The target is a putative bacterial 1,2-phenylacetyl-CoA epoxidase, subunit D.

Target sequence: MNQKHDESDQDPAASSKLTREDMLDVLRNVIDPDLQMNIVDLGLVYEVEHLDDGRVAVKMTLTTPHCPYGPALIAEVKAMLMMVRGVAGVQVDLVWDPPWGTDRLTEEGRLALGLDI

Starting nanobody, numbered sequentially along the chain: QVQLVESGGSLVQPGGSLRLSCAASGRTSDIRYYGWFRQAPGKEREFVAAIHIPDGSINYADSAKGRFTLSRDNTKNTVYLQMNSLKPDDTAVYYCAALVLIRSGGLKIYLFYWGQGTQVTVSS

Here is the predicted structure of the unmutated complex.
């Protein structure tokens, strides 16, 4: 229970770390161009943590190892998180274990795709 | 429903200064952040600076610290980027961005809006 409740659901304070949900909410703006869906609902973001030194560490994957859009997606993740107050830097680790599959879609992602894939 | 229009990009010599402006229109009351980003030729877009509207705190990229100053005019829904001591490496298209927070029925939705960009060229 790390959320402040005095002023209801406000933006993160400058002196506190961002919650996982705040960071994921920002990252829902990053769209995978192949599937036309945000990377959070695709299940591409494995870990996100706001560190004590102010850096945000992201562990993420891609839908395929051959995705030509990988560098652009990583750059967009870095850029969007840097916009949020309290973020001093962003490091993104691209990982392949565990491999991504459609079992990683969120409920929202599965509904939006409506696909057998 | 937020539109952002940048202006002020120009050709300047190294060591020079420029002031960029970003005017917001539409549903501006939901804007929580204004930011500046840039994209140099052959590179990916990168963060430059952002302001958190509720408390006025400002975040700068390392490349901008000490040289660039973000400010705003709340009465005109306009943010500025004062760029001093410009270097050739600052050559890029500069984009204004807004991050909007919408709360509806218990949902929290963050939306990014982008301007068209304004060209800054630093060359001798």
């Amino acid at each position: 229970m790390n959320q402040k409740h005095d002023e209801s659901d406000q933006d993160p304070a400058a002196s506190s770390k961002l919650t996982r949900e705040d960071m994921l909410d920002v990252l829902r703006n990053v769209i995978d161009p192949d599937l036309q869906m945000n990377i959070v609902d695709l299940g591409l973001v494995y870990e996100v943590e706001h560190l004590d030194d102010g850096r945000v560490a992201v562990k993420m994957t891609l839908t395929t190892p051959h995705c030509p859009y990988g560098p652009a997606l990583i750059a967009e993740v870095k850029a969007m998180l840097m916009m949020v107050r309290g973020v001093a830097g962003v490091q993104v680790d691209l990982v392949w274990d565990p491999p991504w599959g459609t079992d990683r879609l969120t409920e929202e992602g599965r509904l939006a795709l409506g696909l057998d894939i | 429903q937020v539109q952002l229009v940048e202006s002020g990009g120009s050709l300047v010599q190294p060591g020079g200064s420029l002031r960029l402006s970003c005017a917001a229109s539409g549903r501006t009351s939901d804007i929580r952040y204004y930011g500046w980003f840039r994209q140099a030729p052959g590179k990916e877009r990168e963060f430059v600076a952002a302001i958190h509207i509720p408390d006025g705190s400002i975040n700068y990229a390392d490349s901008a610290k000490g040289r660039f100053t973000l400010s705003r005019d709340n009465t005109k829904n306009t943010v500025y980027l004062q760029m001093n001591s410009l270097k050739p490496d600052d050559t890029a298209v500069y984009y204004c961005a807004a991050l909007v927070l919408i709360r509806s029925g218990g949902l929290k939705i963050y939306l990014f809006y982008w301007g068209q960009g304004t060209q800054v060229t630093v060359s001798s």

All structures and outcomes here are predictions, and none was measured.

## Step 1: D55Y

With D55Y in CDR2, the modelled interaction got weaker. The binder's Asp55 had formed a salt bridge with target Arg85, whereas tyrosine found no lasting contact. Losing that charge pair was the likely cost, and the starting design remained the parent.

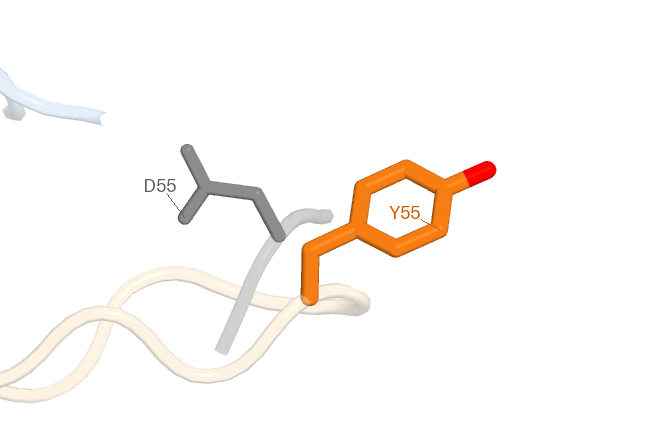
D55Y, with the old binder overlaid on the new pose and no target residue near enough to draw; close-ups show old side chains in gray, new ones in orange and target residues in blue. Only one of the repeated predictions is pictured each time, with dashes for its possible hydrogen bonds; the text counts only contacts that most of the models share.

## Step 2: Y34V

The CDR1 replacement Y34V was expected to give a stronger binder and became the new parent. Tyrosine and valine both only grazed target Met83, so the contacts did not explain the gain. The smaller, branched side chain may have suited the nanobody's own packing.

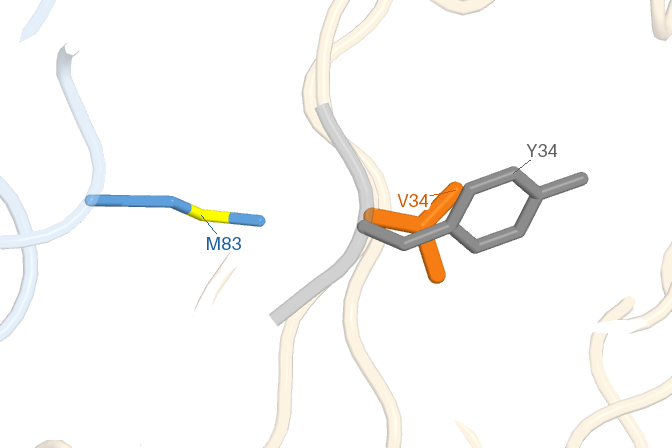
Y34V beside target Met83.

## Step 3: Y110A

Y110A in CDR3 left the modelled interaction about the same and was not kept. Alanine lost tyrosine's hydrogen bond to target Asp11, but still packed against Asp25 and used its backbone to hydrogen-bond with Asn29. The ring therefore seemed dispensable.

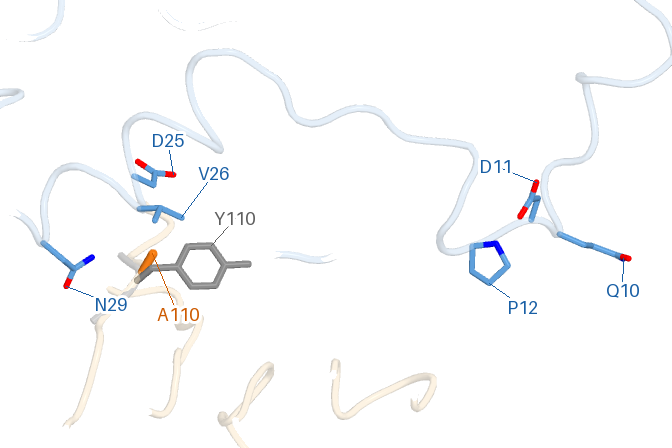
Y110A with target Asp11, Asp25, Val26 and Asn29.

## Step 4: Y33F

Y33F in CDR1 was expected to be a much weaker binder, so the parent stayed. Phenylalanine lay against target Met83, Val84 and Arg85 just as tyrosine had, although the salt bridge from binder Arg45 to target Glu76 disappeared. The replacement removed only a hydroxyl, suggesting that this polar group mattered in a way the packing did not reveal.

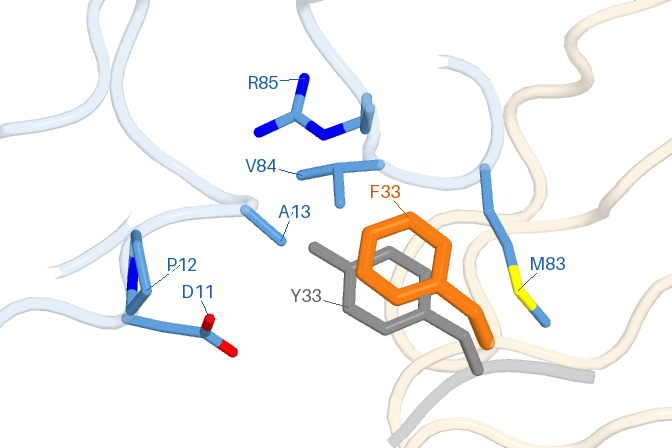
Y33F with target Met83, Val84 and Arg85.

## Step 5: R32Y

The modelled interaction weakened with R32Y, also in CDR1, and the replacement was dropped. Arginine had packed against target Asp11 and paired with its charge, while tyrosine held no steady contact.

Elsewhere, binder Ala97 settled against target Met83, but Arg45 lost its salt bridge to target Glu76, Phe47 its packing on Ala79, and Asn59 its hydrogen bond to the Met82 backbone. Removing the charge may have shifted the whole pose.

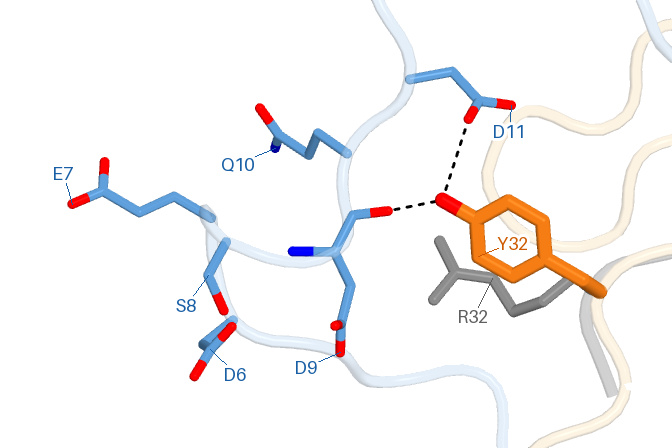
R32Y near the target stretch from Asp6 to Asp11.

## Step 6: R103L

R103L in CDR3 made no real difference to the modelled interaction, and the parent stood. Arginine had only brushed target Gln10, and leucine made no consistent contact, as would suit a position outside the main interface.

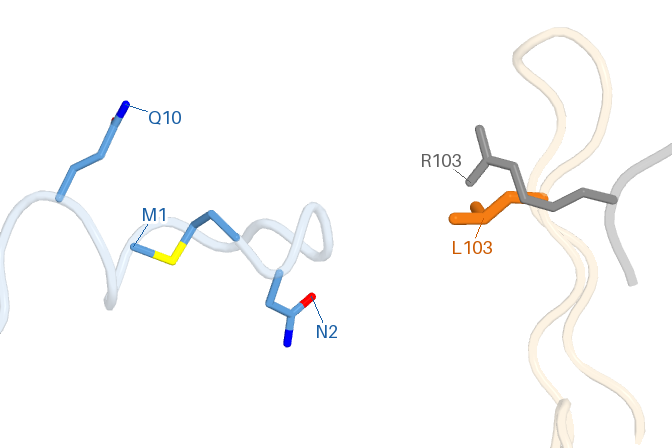
R103L with target Met1, Asn2 and Gln10.

## Step 7: N59H

The CDR2 variant N59H was expected to bind about as well as the parent and was not adopted. Asparagine had hydrogen-bonded to the backbone of target Met82 and Val84. Histidine bonded to that of Met82 and Met83 and leaned on Arg85.

Binder Ser57 gained a hydrogen bond to target Arg85, and Trp114 gained packing on Ala79. Meanwhile, binder Glu44, Arg45 and Phe47 lost their respective contacts with target Ala72, Glu76 and Ala79. These changes apparently balanced out.

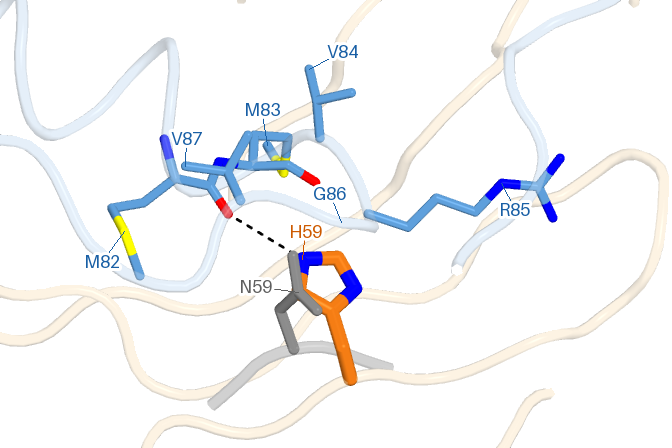
N59H along target residues Met82 to Val87.

## Step 8: N59Y

With N59Y, the modelled interaction got far weaker, and the parent was retained. The variant could not be placed reliably on the target, so its contacts were unknown. Tyrosine may have been too long for a spot where asparagine and histidine could both hydrogen-bond to the target backbone.

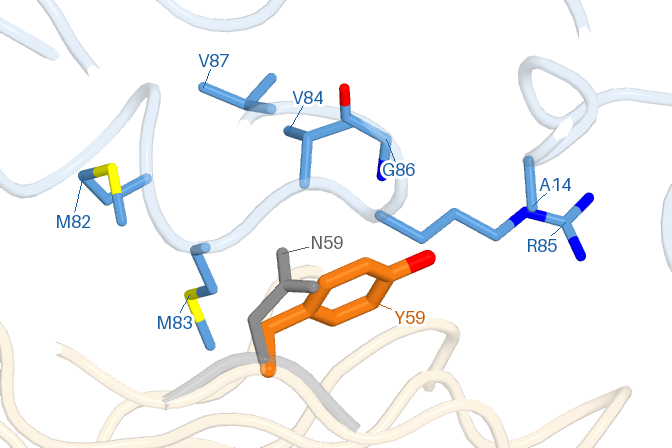
N59Y overlaid on the parent's pose, near target Met82 to Val87.

## Step 9: I109R

I109R in CDR3 was expected to be a stronger binder and took over as the parent. Isoleucine had made no stable target contact, and arginine came only into light contact with target Asp25 and Arg28. Binder Leu99 also lost its packing on target Met83. These contacts hardly explained the gain, though a polar side chain may have suited the charged surroundings better.

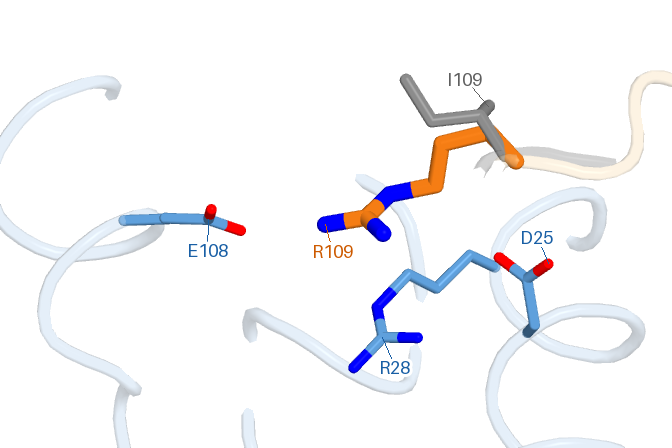
I109R with target Asp25, Arg28 and Glu108.

## Step 10: A97H

A97H, at the base of CDR3, weakened the modelled interaction and was discarded. Alanine had only skimmed target Met83, whereas histidine packed against it. The closer contact did not help, perhaps because a bulky polar ring was a poor match for this hydrophobic patch.

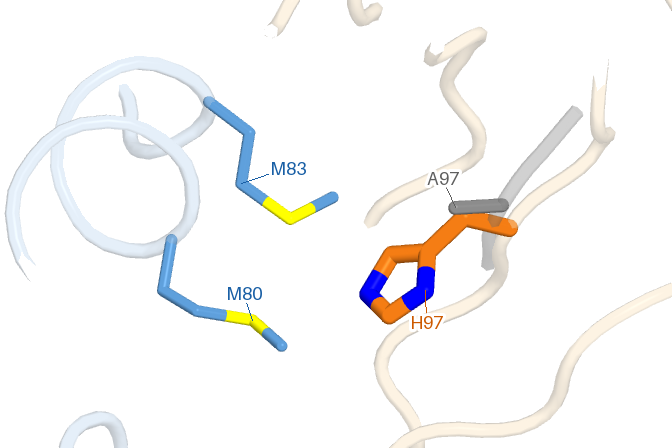
A97H with target Met80 and Met83.

## Step 11: Y110F

The modelled interaction held steady with Y110F, so the parent did not change. Both residues used their backbone to hydrogen-bond with target Asp25 and Asn29, and binder Leu99 regained its packing on target Met83. As with alanine, the main chain appeared to do the work at position 110.

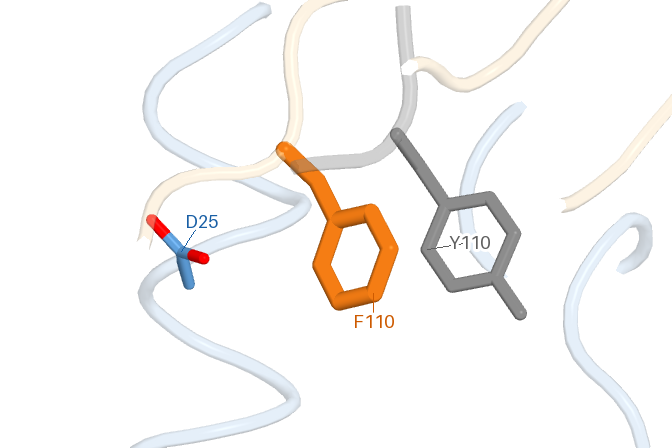
Y110F beside target Asp25.

## Step 12: R109K

R109K was expected to be neither a stronger nor a weaker binder, and arginine stayed. Lysine kept the positive charge but lost the glancing contacts with target Asp25 and Arg28, which suggested that those contributed little.

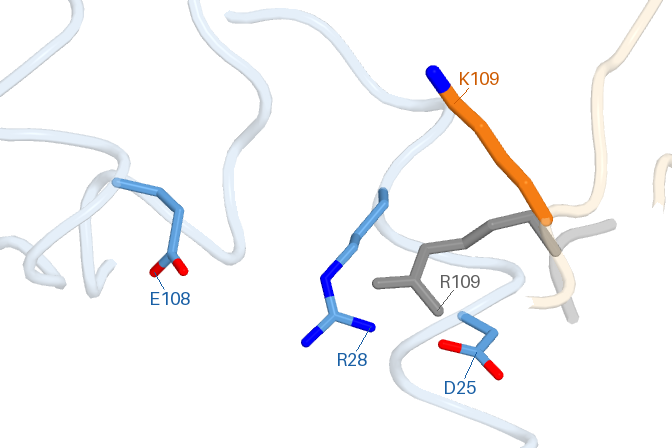
R109K with target Asp25, Arg28 and Glu108.

## Step 13: R109H

With R109H, the modelled interaction was essentially unchanged, and the parent was kept. Histidine grazed target Asp25 but no longer Arg28. Binder His52 and Tyr110 gained hydrogen bonds to target Asp11, with His52 also packing against it, to no net benefit. Since histidine is mostly neutral, polarity seemed a better explanation than charge for the advantage over isoleucine.

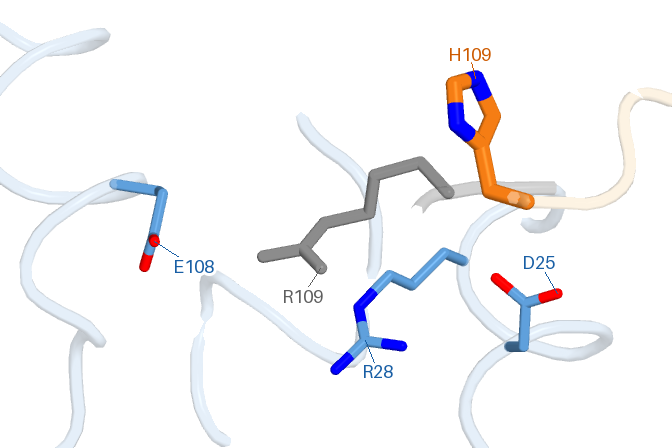
R109H with target Asp25, Arg28 and Glu108.

## Step 14: L111F

L111F in CDR3 was expected to bind much like the parent and was set aside. Either side chain left this position only just in touch with target Asn29, so the ring apparently found nothing to fill. New packing of binder Leu99 on target Met83, and of Arg109 on Asp25, brought no evident advantage.

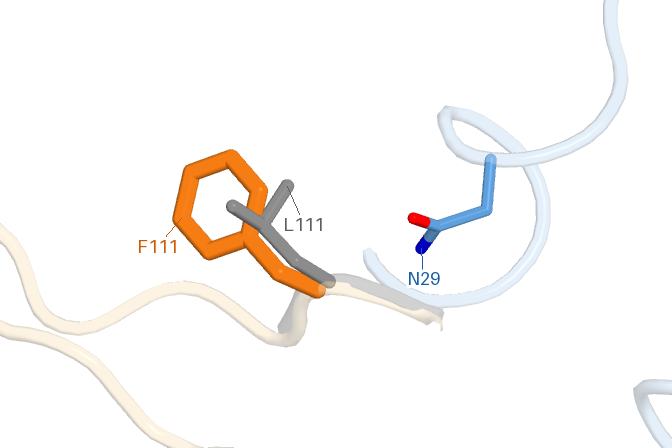
L111F beside target Asn29.

## Step 15: F112I

The modelled interaction got stronger with F112I in CDR3, and this variant became the parent. Isoleucine kept the backbone hydrogen bond to target Asn29 and the packing on Asn29 and Met80. It gave up phenylalanine's contact with Met83, while binder Leu99 packed there again.

That Leu99 contact had also returned in steps 11 and 14 without benefit, so it was probably not the whole reason. The smaller side chain may have fitted better beside the methionines.

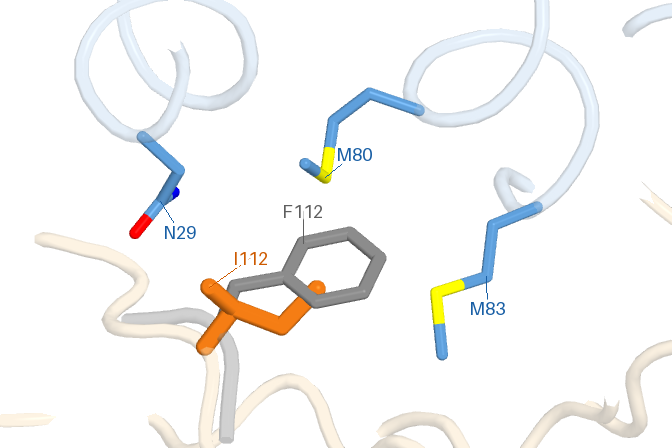
F112I with target Asn29, Met80 and Met83.

## Step 16: L99S

L99S in CDR3 was expected to be a far weaker binder and was not carried forward. Leucine had packed against target Met83, which the short, polar serine scarcely reached. Binder Arg32 gained a salt bridge to target Asp11, and His52 gained hydrogen bonds to Asp11 and Arg85. These apparently could not make up for the lost hydrophobic packing.

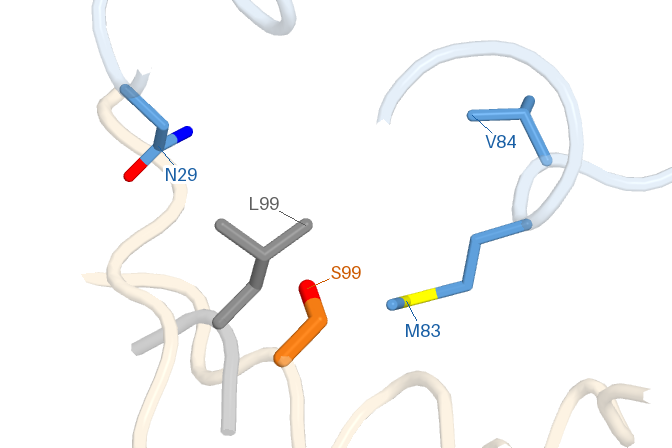
L99S with target Asn29, Met83 and Val84.

## The resulting design

The best design carried Y34V, I109R and F112I. It was expected to be a much stronger binder than the start, and its interface was predicted with confidence.

Final sequence: QVQLVESGGSLVQPGGSLRLSCAASGRTSDIRYVGWFRQAPGKEREFVAAIHIPDGSINYADSAKGRFTLSRDNTKNTVYLQMNSLKPDDTAVYYCAALVLIRSGGLKRYLIYWGQGTQVTVSS

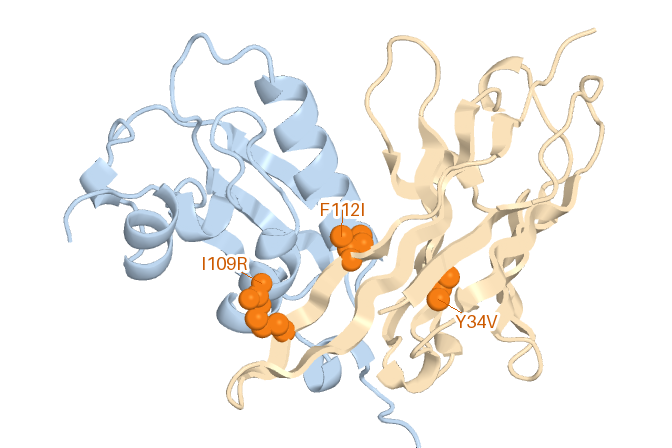
The whole final complex, with the target pale blue, the binder pale orange and the changed side chains as orange spheres.

## What this target wants

The predictions favored hydrophobic cover for the target's helical patch of Ala79, Met80, Met82 and Met83. Binder Phe37, Phe47, Ala50, Leu99 and Ile112 supplied it, with isoleucine preferred to phenylalanine at 112. Nearby, framework Glu44 packed on target Pro71, Ala72 and Ala75, and Arg45 paired with Glu76, though neither was varied.

Around target Arg85, the predictions favored an acidic side chain at binder position 55, a compact hydrogen-bonding one at 59, and tyrosine at 33. In the final model, Tyr33 hydrogen-bonded to the Arg85 backbone, a possible reason for its advantage over phenylalanine. Target Asp25 and Asn29 were held largely by the CDR3 backbone, leaving latitude at binder positions 110 and 111. Valine at 34, arginine at 32 and a polar residue at 109 were also preferred.

The predictions argued against tyrosine at binder positions 32, 55 or 59, removing the Tyr33 hydroxyl, and placing histidine at 97 or serine at 99 next to target Met83.